A minibinder against a Vagococcus recombinase family protein

The starting design was a 65-residue minibinder that rested its second and third helices against a recombinase family protein from Vagococcus. Every structure and effect described here is a prediction, and no binding measurements were used.

Target sequence: MGKKILGYVQQEANKKEMMGKSDFLFKPTKGLSKIANLQEFAAKSDEFILLTHSLDDLNLQLIQFFPILEALKDRDHVIRFVEQGLAEPLPHEVYFEILVELASSEKRTMQRRYEKSKIQAQAKGKTFGRPVIDERTIKQIQSLYMVERRSIREISQKCEVSVGTVHKYIKEVR

Starting binder: QRRAFTEADEDELLRIFAAEFDDEDELEPYAPLAPKFVRRNPDLPRAVAETILQLLRQFFGSSSQ

Co-folded model of the target and the binder:
């Protein structure tokens, strides 16, 4: 007898399809963040085949997803997706491995961009004026907070943005 | 009409990946993904390459396409 399928769905629009394709739906714990609930869902991988709808349904940045993906990979488990995208469906294990590699590459890219920016600032001195924050800097702020567990003050100094800016963007991932 | 996925096809896909990004530092950590997964999945070379490209565009690419 094979494992039952436990489904995780975020968006109401996808709930009916997920109910049809899962034996049970995961019930989020009230008061936990989206990431904490997804971590609890992933912890069920010993008992269940884990199924989600799509990356769009989860609505996560890849760096937020990486610790969950890594923990599953370390246990030789996967999360399956109902919808993988526009291309032909891949075997679930192949799609999962691609996501793990993409997330690992993004973590490394963020580290490299931080080091490059630090070297340039040291060589030229600090630029004047308030910089326009871009999406990659926002991702770096969130990574330093969520993945590396840096303080708001450390993040402010590393990313060369105000403490208020750091606080603004870490609220999106809590 | 199917044909075998060659090293020339792989090089072309890598060149297309390079065109999706603004600079080499942005591409460097992702450049080996397509050939790595194509080699691991020789029965599905185009599906793997297209999925990787789609995911890269979704998460990291510019919105100007």
């Amino acid at each position: 007898m094979g494992k039952k399928i436990l489904g995780y769905v975020q968006q109401e629009a996808n709930k009916k399809e997920m109910m049809g394709k899962s034996d049970f739906l995961f019930k989020p714990t009230k008061g936990l963040s989206k990431i904490a609930n997804l971590q609890e869902f992933a912890a069920k991988s010993d008992e269940f085949i884990l199924l989600t709808h799509s990356l769009d349904d989860l609505n996560l940045q890849l760096i937020q997803f990486f610790p969950i993906l890594e923990a599953l990979k370390d246990r030789d488990h996967v999360i399956r997706f109902v919808e993988q995208g526009l291309a032909e469906p891949l075997p679930h294990e192949v799609y999962f491995e691609i996501l793990v590699e993409l997330a690992s590459s993004e973590k490394r890219t963020m580290q490299r961009r931080y080091e490059k920016s630090k070297i340039q600032a040291q060589a030229k001195g600090k630029t004047f004026g308030r910089p326009v924050i871009d999406e990659r800097t926002i991702k770096q702020i969130q990574s330093l907070y969520m993945v590396e567990r840096r303080s708001i003050r450390e993040i402010s100094q590393k990313c060369e943005v105000s403490v208020g800016t750091v606080h603004k963007y870490i609220k999106e991932v809590r | 009409q199917r044909r075998a996925f060659t090293e020339a096809d792989e090089d072309e896909l890598l060149r297309i990946f390079a065109a999706e990004f603004d600079d080499e530092d942005e591409l460097e950590p992702y450049a080996p993904l397509a050939p790595k997964f194509v080699r691991r999945n020789p029965d599905l070379p185009r599906a793997v390459a297209e999925t990787i490209l789609q995911l890269l565009r979704q998460f990291f690419g510019s919105s100007s396409q």

The binder's Leu33, Phe37, Ile52 and Leu55 lay against a hydrophobic stretch of target helix that included Tyr95, Ile98, Leu99 and Leu102. Its Phe59 and Phe60 reached the target's Leu62, while its Glu26 and Lys36 formed salt bridges with Arg113 and Glu101. Each round mutated the baseline, the best design up to that point, which began as this one.

The first round combined L33Y and L55G. The binder's Leu33 had packed against the target's Glu101 and Leu102, and its Leu55 against Tyr95, Leu99 and Leu102. The calculation strongly disfavored the pair, which was dropped. No reliable pose emerged. Glycine probably left a hydrophobic cavity and loosened the third helix, although the bulkier tyrosine may have contributed.

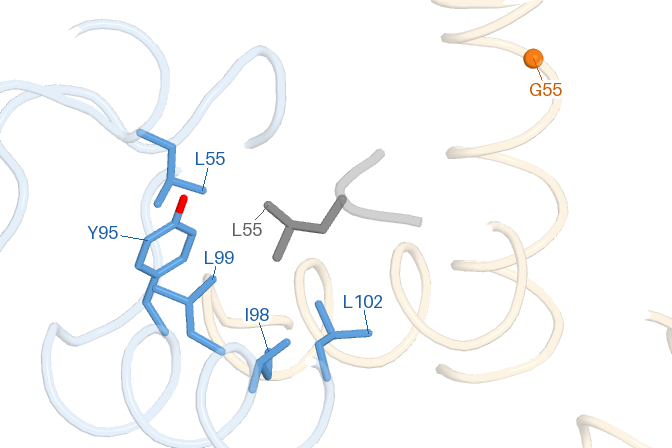
L55G laid onto the earlier pose, with the old side chain gray, the new residue orange and the target's Leu55, Tyr95, Ile98, Leu99 and Leu102 blue. Each close-up shows one of several predicted models, with close polar atoms joined by dashes; the text follows the consensus of the predictions, so the two can differ.

Next came F60M, at a phenylalanine that touched the target's Leu62 and Glu106. It was predicted to be tolerated, with no real gain, and the baseline stood. The pose shifted, and the methionine found no lasting contact, suggesting that the ring's packing was dispensable.

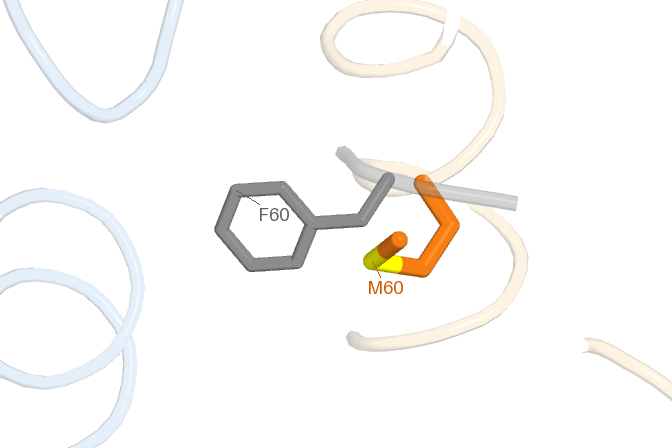
F60M, with the old binder laid onto the new pose and no target residue near enough to draw.

The third round paired L33I, at the leucine against the target's Glu101 and Leu102, with S64R, at a tail serine without a stable contact. This variant came out ahead in the prediction and became the baseline. In a shifted pose, Ile33 kept the same partners, while Arg64 sat near the target's like-charged Arg113. The branched isoleucine may have fitted better, but the contacts did not explain the gain, and neither mutation was tested alone.

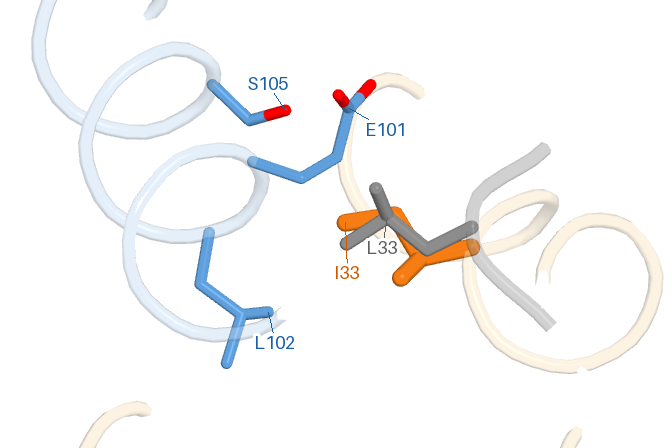
L33I beside the target's Glu101, Leu102 and Ser105.

In round four, F37K replaced a ring lying on the target's Glu97, Ile98 and Glu101, and T51W replaced a threonine against Leu90 and Tyr95. Together they were predicted to be severely damaging and were discarded. The binder could not be placed with confidence. Lysine might have suited the glutamates but would cover Ile98 poorly, and tryptophan may have overfilled the threonine's space.

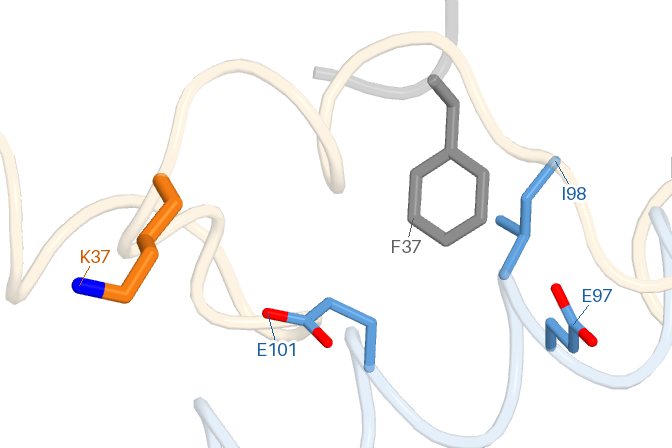
F37K laid onto the earlier pose, near the target's Glu97, Ile98 and Glu101.

Y30H and Q54T followed. The binder's Tyr30 had rested on the target's Ser105 and Glu106, while its Gln54 hydrogen-bonded to the backbone of Gln84 and lay against Gly85 and Leu86. The variant fell far behind in the prediction and was set aside. Its pose was uncertain. Both replacements were shorter, and either may have failed to reach the old partners.

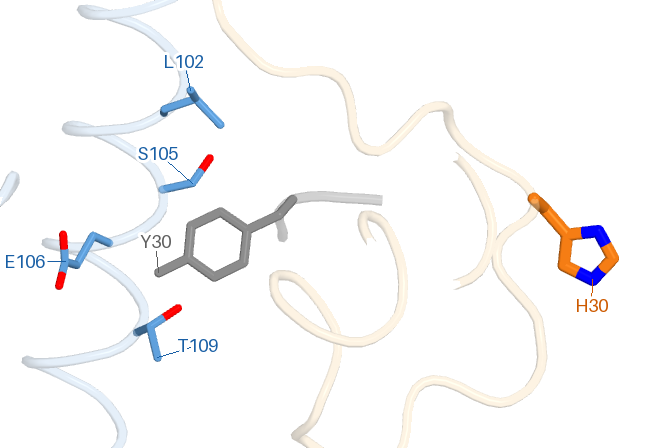
Y30H laid onto the earlier pose, with the target's Leu102, Ser105, Glu106 and Thr109.

Round six made A47L, at an alanine touching the target's Glu88, and Q54E, at the glutamine on the Gln84 to Leu86 loop. The computed effect was about neutral, so neither was retained. Leu47 reached both Glu88 and Leu90, but Glu54 had no persistent partner, and the binder's Val48 lost Leu90. Glutamate cannot donate a hydrogen bond as the amide can, so gains and losses may have cancelled.

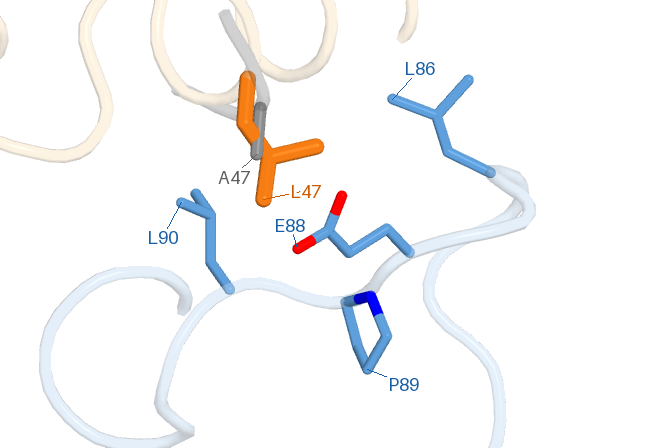
A47L beside the target's Leu86, Glu88, Pro89 and Leu90.

The seventh round introduced Q54P and Q58H, at glutamines that hydrogen-bonded to the target's Gln84 backbone and to Asp56, respectively. The pair was computed to be highly unfavorable and was not kept. No dependable binding mode was found. Proline within the third helix was a likely cause, since it interrupts backbone hydrogen bonding, but the histidine could also have mattered.

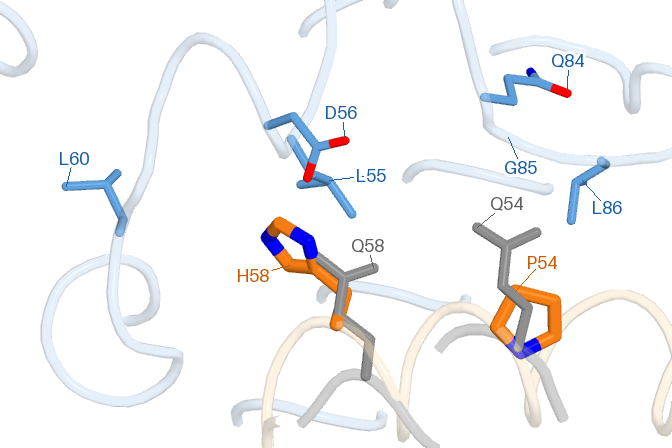
Q54P and Q58H, with the target's Leu55, Asp56, Leu60, Gln84, Gly85 and Leu86.

Round eight changed only L27F, at a second-helix leucine with no regular target contact. The calculation favored it, and it joined the baseline. The phenylalanine had no regular contact either, and the binder's Leu56 lost its packing on the target's Leu102. The contacts left the gain unexplained, though the larger ring may have steadied the binder's own fold.

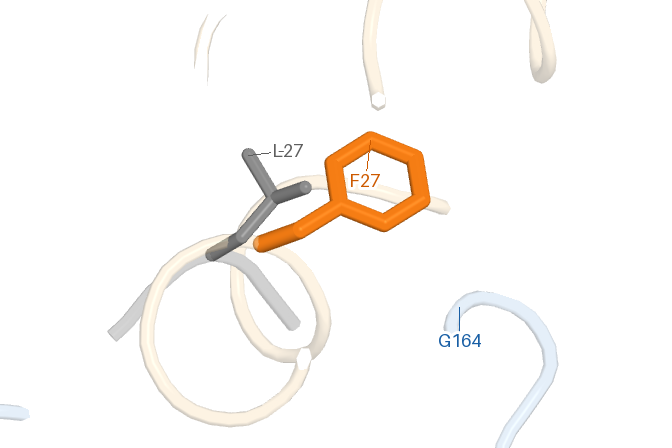
L27F near the target's Gly164, with the old binder laid onto the new pose.

Y30R then replaced the tyrosine lying on the target's Ser105 and Glu106. It was predicted to diminish binding sharply and was rejected. The complex had no trustworthy pose, despite the chance of pairing arginine with Glu106. Taken with the earlier histidine variant, this suggested that the site preferred tyrosine's broad, uncharged ring.

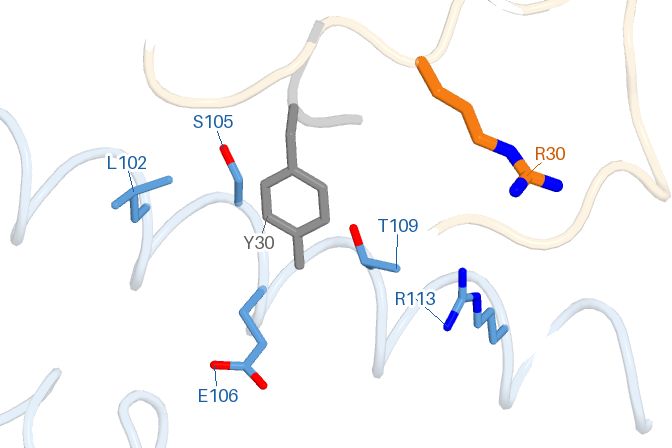
Y30R laid onto the earlier pose, with the target's Leu102, Ser105, Glu106, Thr109 and Arg113.

The tenth round tried R39L, at an arginine close to the target's similarly charged Arg153. The variant came out far behind in the prediction, leaving the baseline in place. Leu39 made no sustained contact, although the binder's Leu56 regained the target's Leu102. Removing an apparent repulsion had not helped, and the contacts did not show why. The arginine may have supported the binder's own structure.

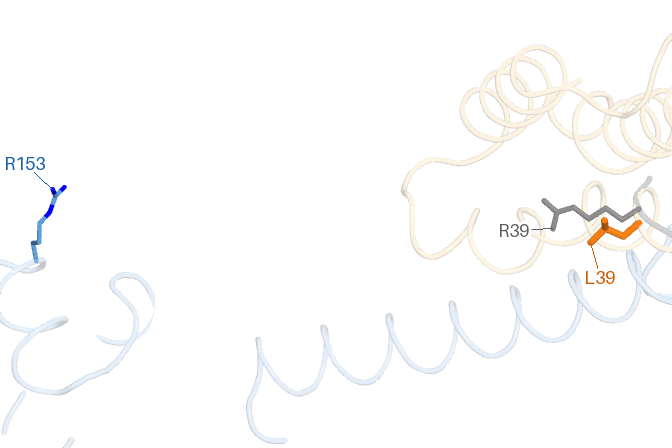
R39L and the target's Arg153.

In round eleven, D11H altered a first-helix aspartate against the target's Ile152, and F37N removed the ring over Glu97, Ile98 and Glu101. The combination was heavily disfavored by the calculation and abandoned. No convincing pose remained. As with lysine earlier, a polar residue at position 37 probably covered Ile98 badly, but both variants carried a second mutation that could have been responsible.

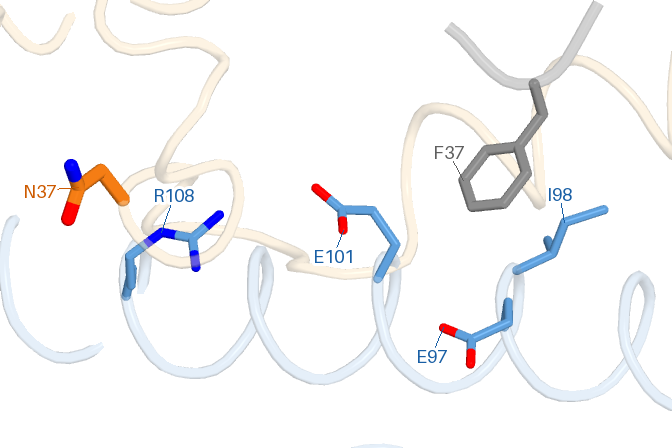
F37N laid onto the earlier pose, with the target's Glu97, Ile98, Glu101 and Arg108.

Round twelve joined R39Q, at the arginine near the target's Arg153, with A47R, at an alanine that only grazed Glu88 and Leu90. These were predicted to be very damaging and went no further. The binder's placement was unresolved. Losing Arg39 may again have been costly, and a long, charged residue may have sat poorly against Leu90.

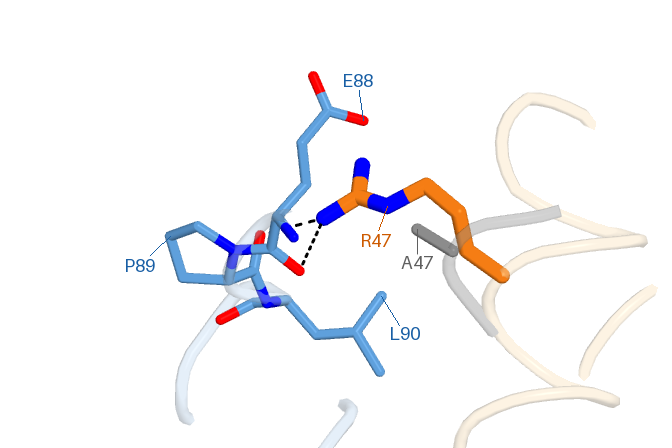
A47R beside the target's Glu88, Pro89 and Leu90.

P29G and I33M came next. The binder's Pro29 had packed on the target's Thr109, and its Ile33 on Glu101 and Leu102. The pair was computed to be unfavorable, so the baseline was unchanged. Met33 kept the same neighbors, and the backbone of Gly29 hydrogen-bonded to Ser105. The binder's Glu7 also gained contact with Arg153, and its Asp11 with Ser151. The added flexibility of glycine and methionine may have outweighed these gains.

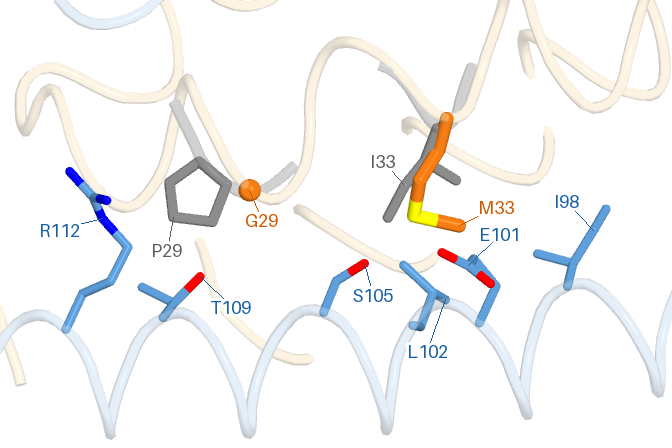
P29G and I33M, with the target's Ile98, Glu101, Leu102, Ser105, Thr109 and Arg112.

Round fourteen combined E7D with A47L. The binder's Glu7 had only brushed the target's Ser151, as its Ala47 had Glu88 and Leu90. The mutations were predicted to boost binding, and both entered the baseline. Asp7 packed against Ser151 and hydrogen-bonded to it, while Leu47 settled on Glu88 and Leu90. A shorter acid and a larger hydrophobic group each seemed to tighten a loose contact, though their contributions could not be separated.

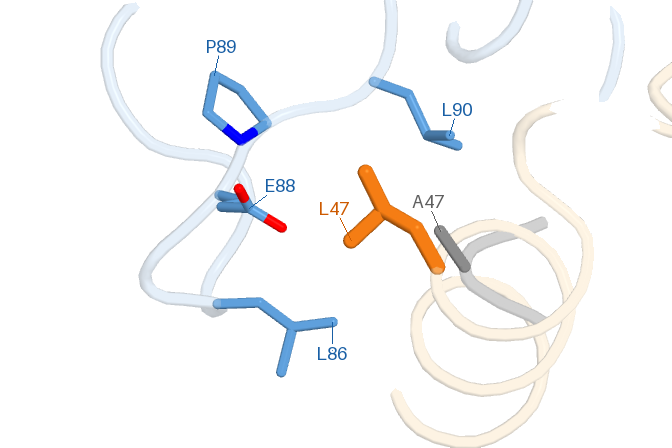
A47L against the target's Leu86, Glu88, Pro89 and Leu90.

The fifteenth round made A18F, at an alanine in marginal contact with the target's His167. It came out behind in the prediction and was not adopted. Yet Phe18 packed on Gly164 and His167, and the binder's Asp7, Glu24 and Glu28 gained contacts with Arg153, Gly164 and Ser162, respectively. These additions did not account for the loss, but accommodating the ring may have strained the fit.

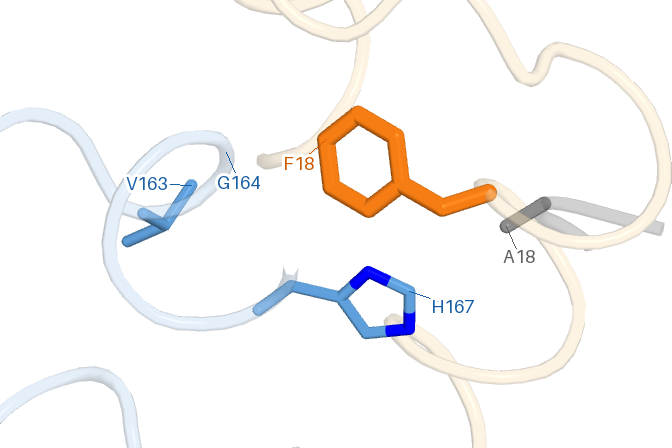
A18F with the target's Val163, Gly164 and His167.

In round sixteen, E10Q neutralized a glutamate that lay against the target's Arg153 and formed a salt bridge with it. The calculation strongly disfavored the change, and Glu10 stayed. The pose moved and Gln10 held no steady contact, although the binder's Gln54 recovered its hydrogen bond to the target's Gln84 backbone. Because glutamine is nearly the same shape as glutamate, the lost charge was the likely cause.

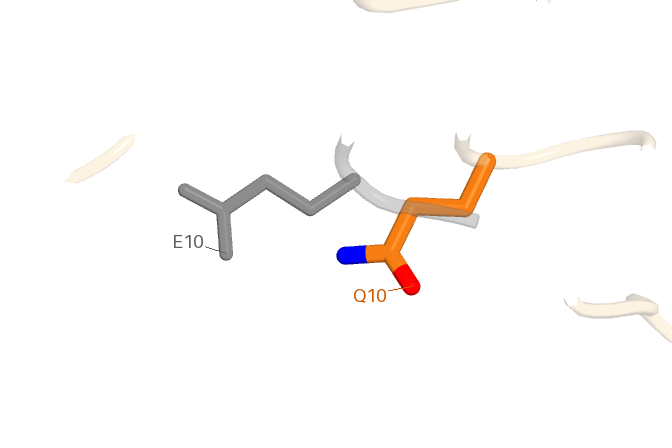
E10Q, with the old binder laid onto the new pose and no target residue within drawing range.

Round seventeen paired R15Q, at an arginine lightly touching the target's His167, with N41E, at a loop asparagine against Val94. The predicted result was a steep loss of binding, and both were dropped. No pose could be assigned confidently. Glutamate may have been unwelcome beside Val94 and the nearby Glu97, or Arg15 may have stabilized the acidic first helix.

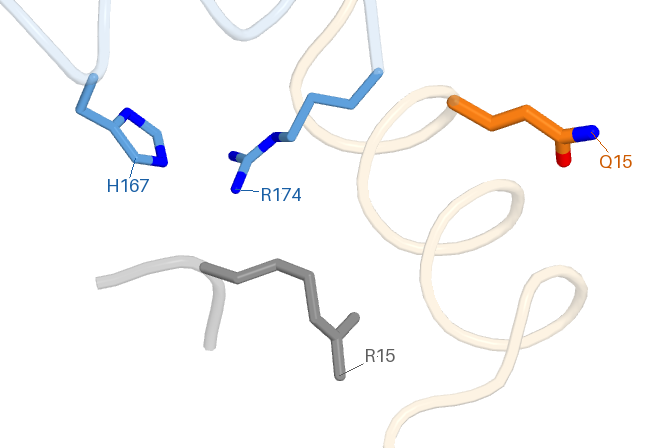
R15Q laid onto the earlier pose, with the target's His167 and Arg174.

The best design was therefore the one from round fourteen, carrying E7D, L27F, L33I, A47L and S64R. It came out far ahead of the start in the prediction, with a confidently modelled interface.

Final binder: QRRAFTDADEDELLRIFAAEFDDEDEFEPYAPIAPKFVRRNPDLPRLVAETILQLLRQFFGSSRQ

This model kept much of the original packing and also engaged the target's Ser151 to Lys171 region. There the binder's Phe27 now lay against His167, its Glu24 and Asp25 formed salt bridges with Lys171 and Lys168, and its Glu28 hydrogen-bonded to Thr165.

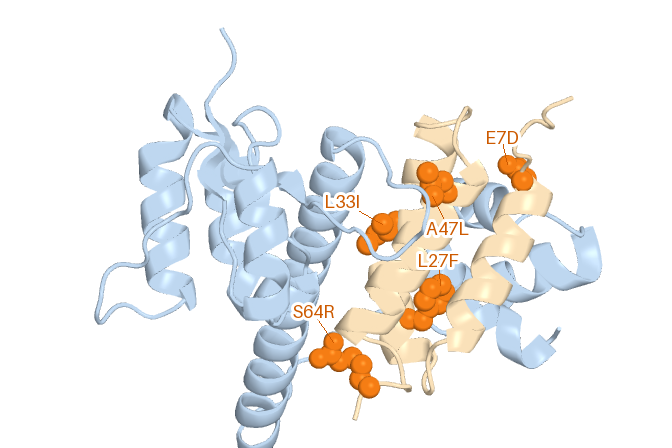
The final complex, with the target pale blue, the binder pale orange and the side chains that differ from the start as orange spheres.

For this target, the predictions favored a hydrophobic center, with the binder's Ile33, Phe37, Leu47, Ile52 and Leu55 covering the surface from the target's Leu90 to Leu102, although the evidence came from the modelled contacts and paired mutations. They favored tyrosine at binder position 30, against Ser105 and Glu106, and acidic residues toward the second patch, most clearly Glu10 opposite Arg153 and possibly Asp7 beside Ser151. Phenylalanine at 27 and arginine at 39 were preferred for reasons the contacts did not settle, while position 60 accepted methionine. The calculations disfavored arginine at 30, bulk at 18 and loss of charge at 10 or 39. Less directly, they argued against polar residues at 37, glycine at 29 or 55, and proline within the third helix.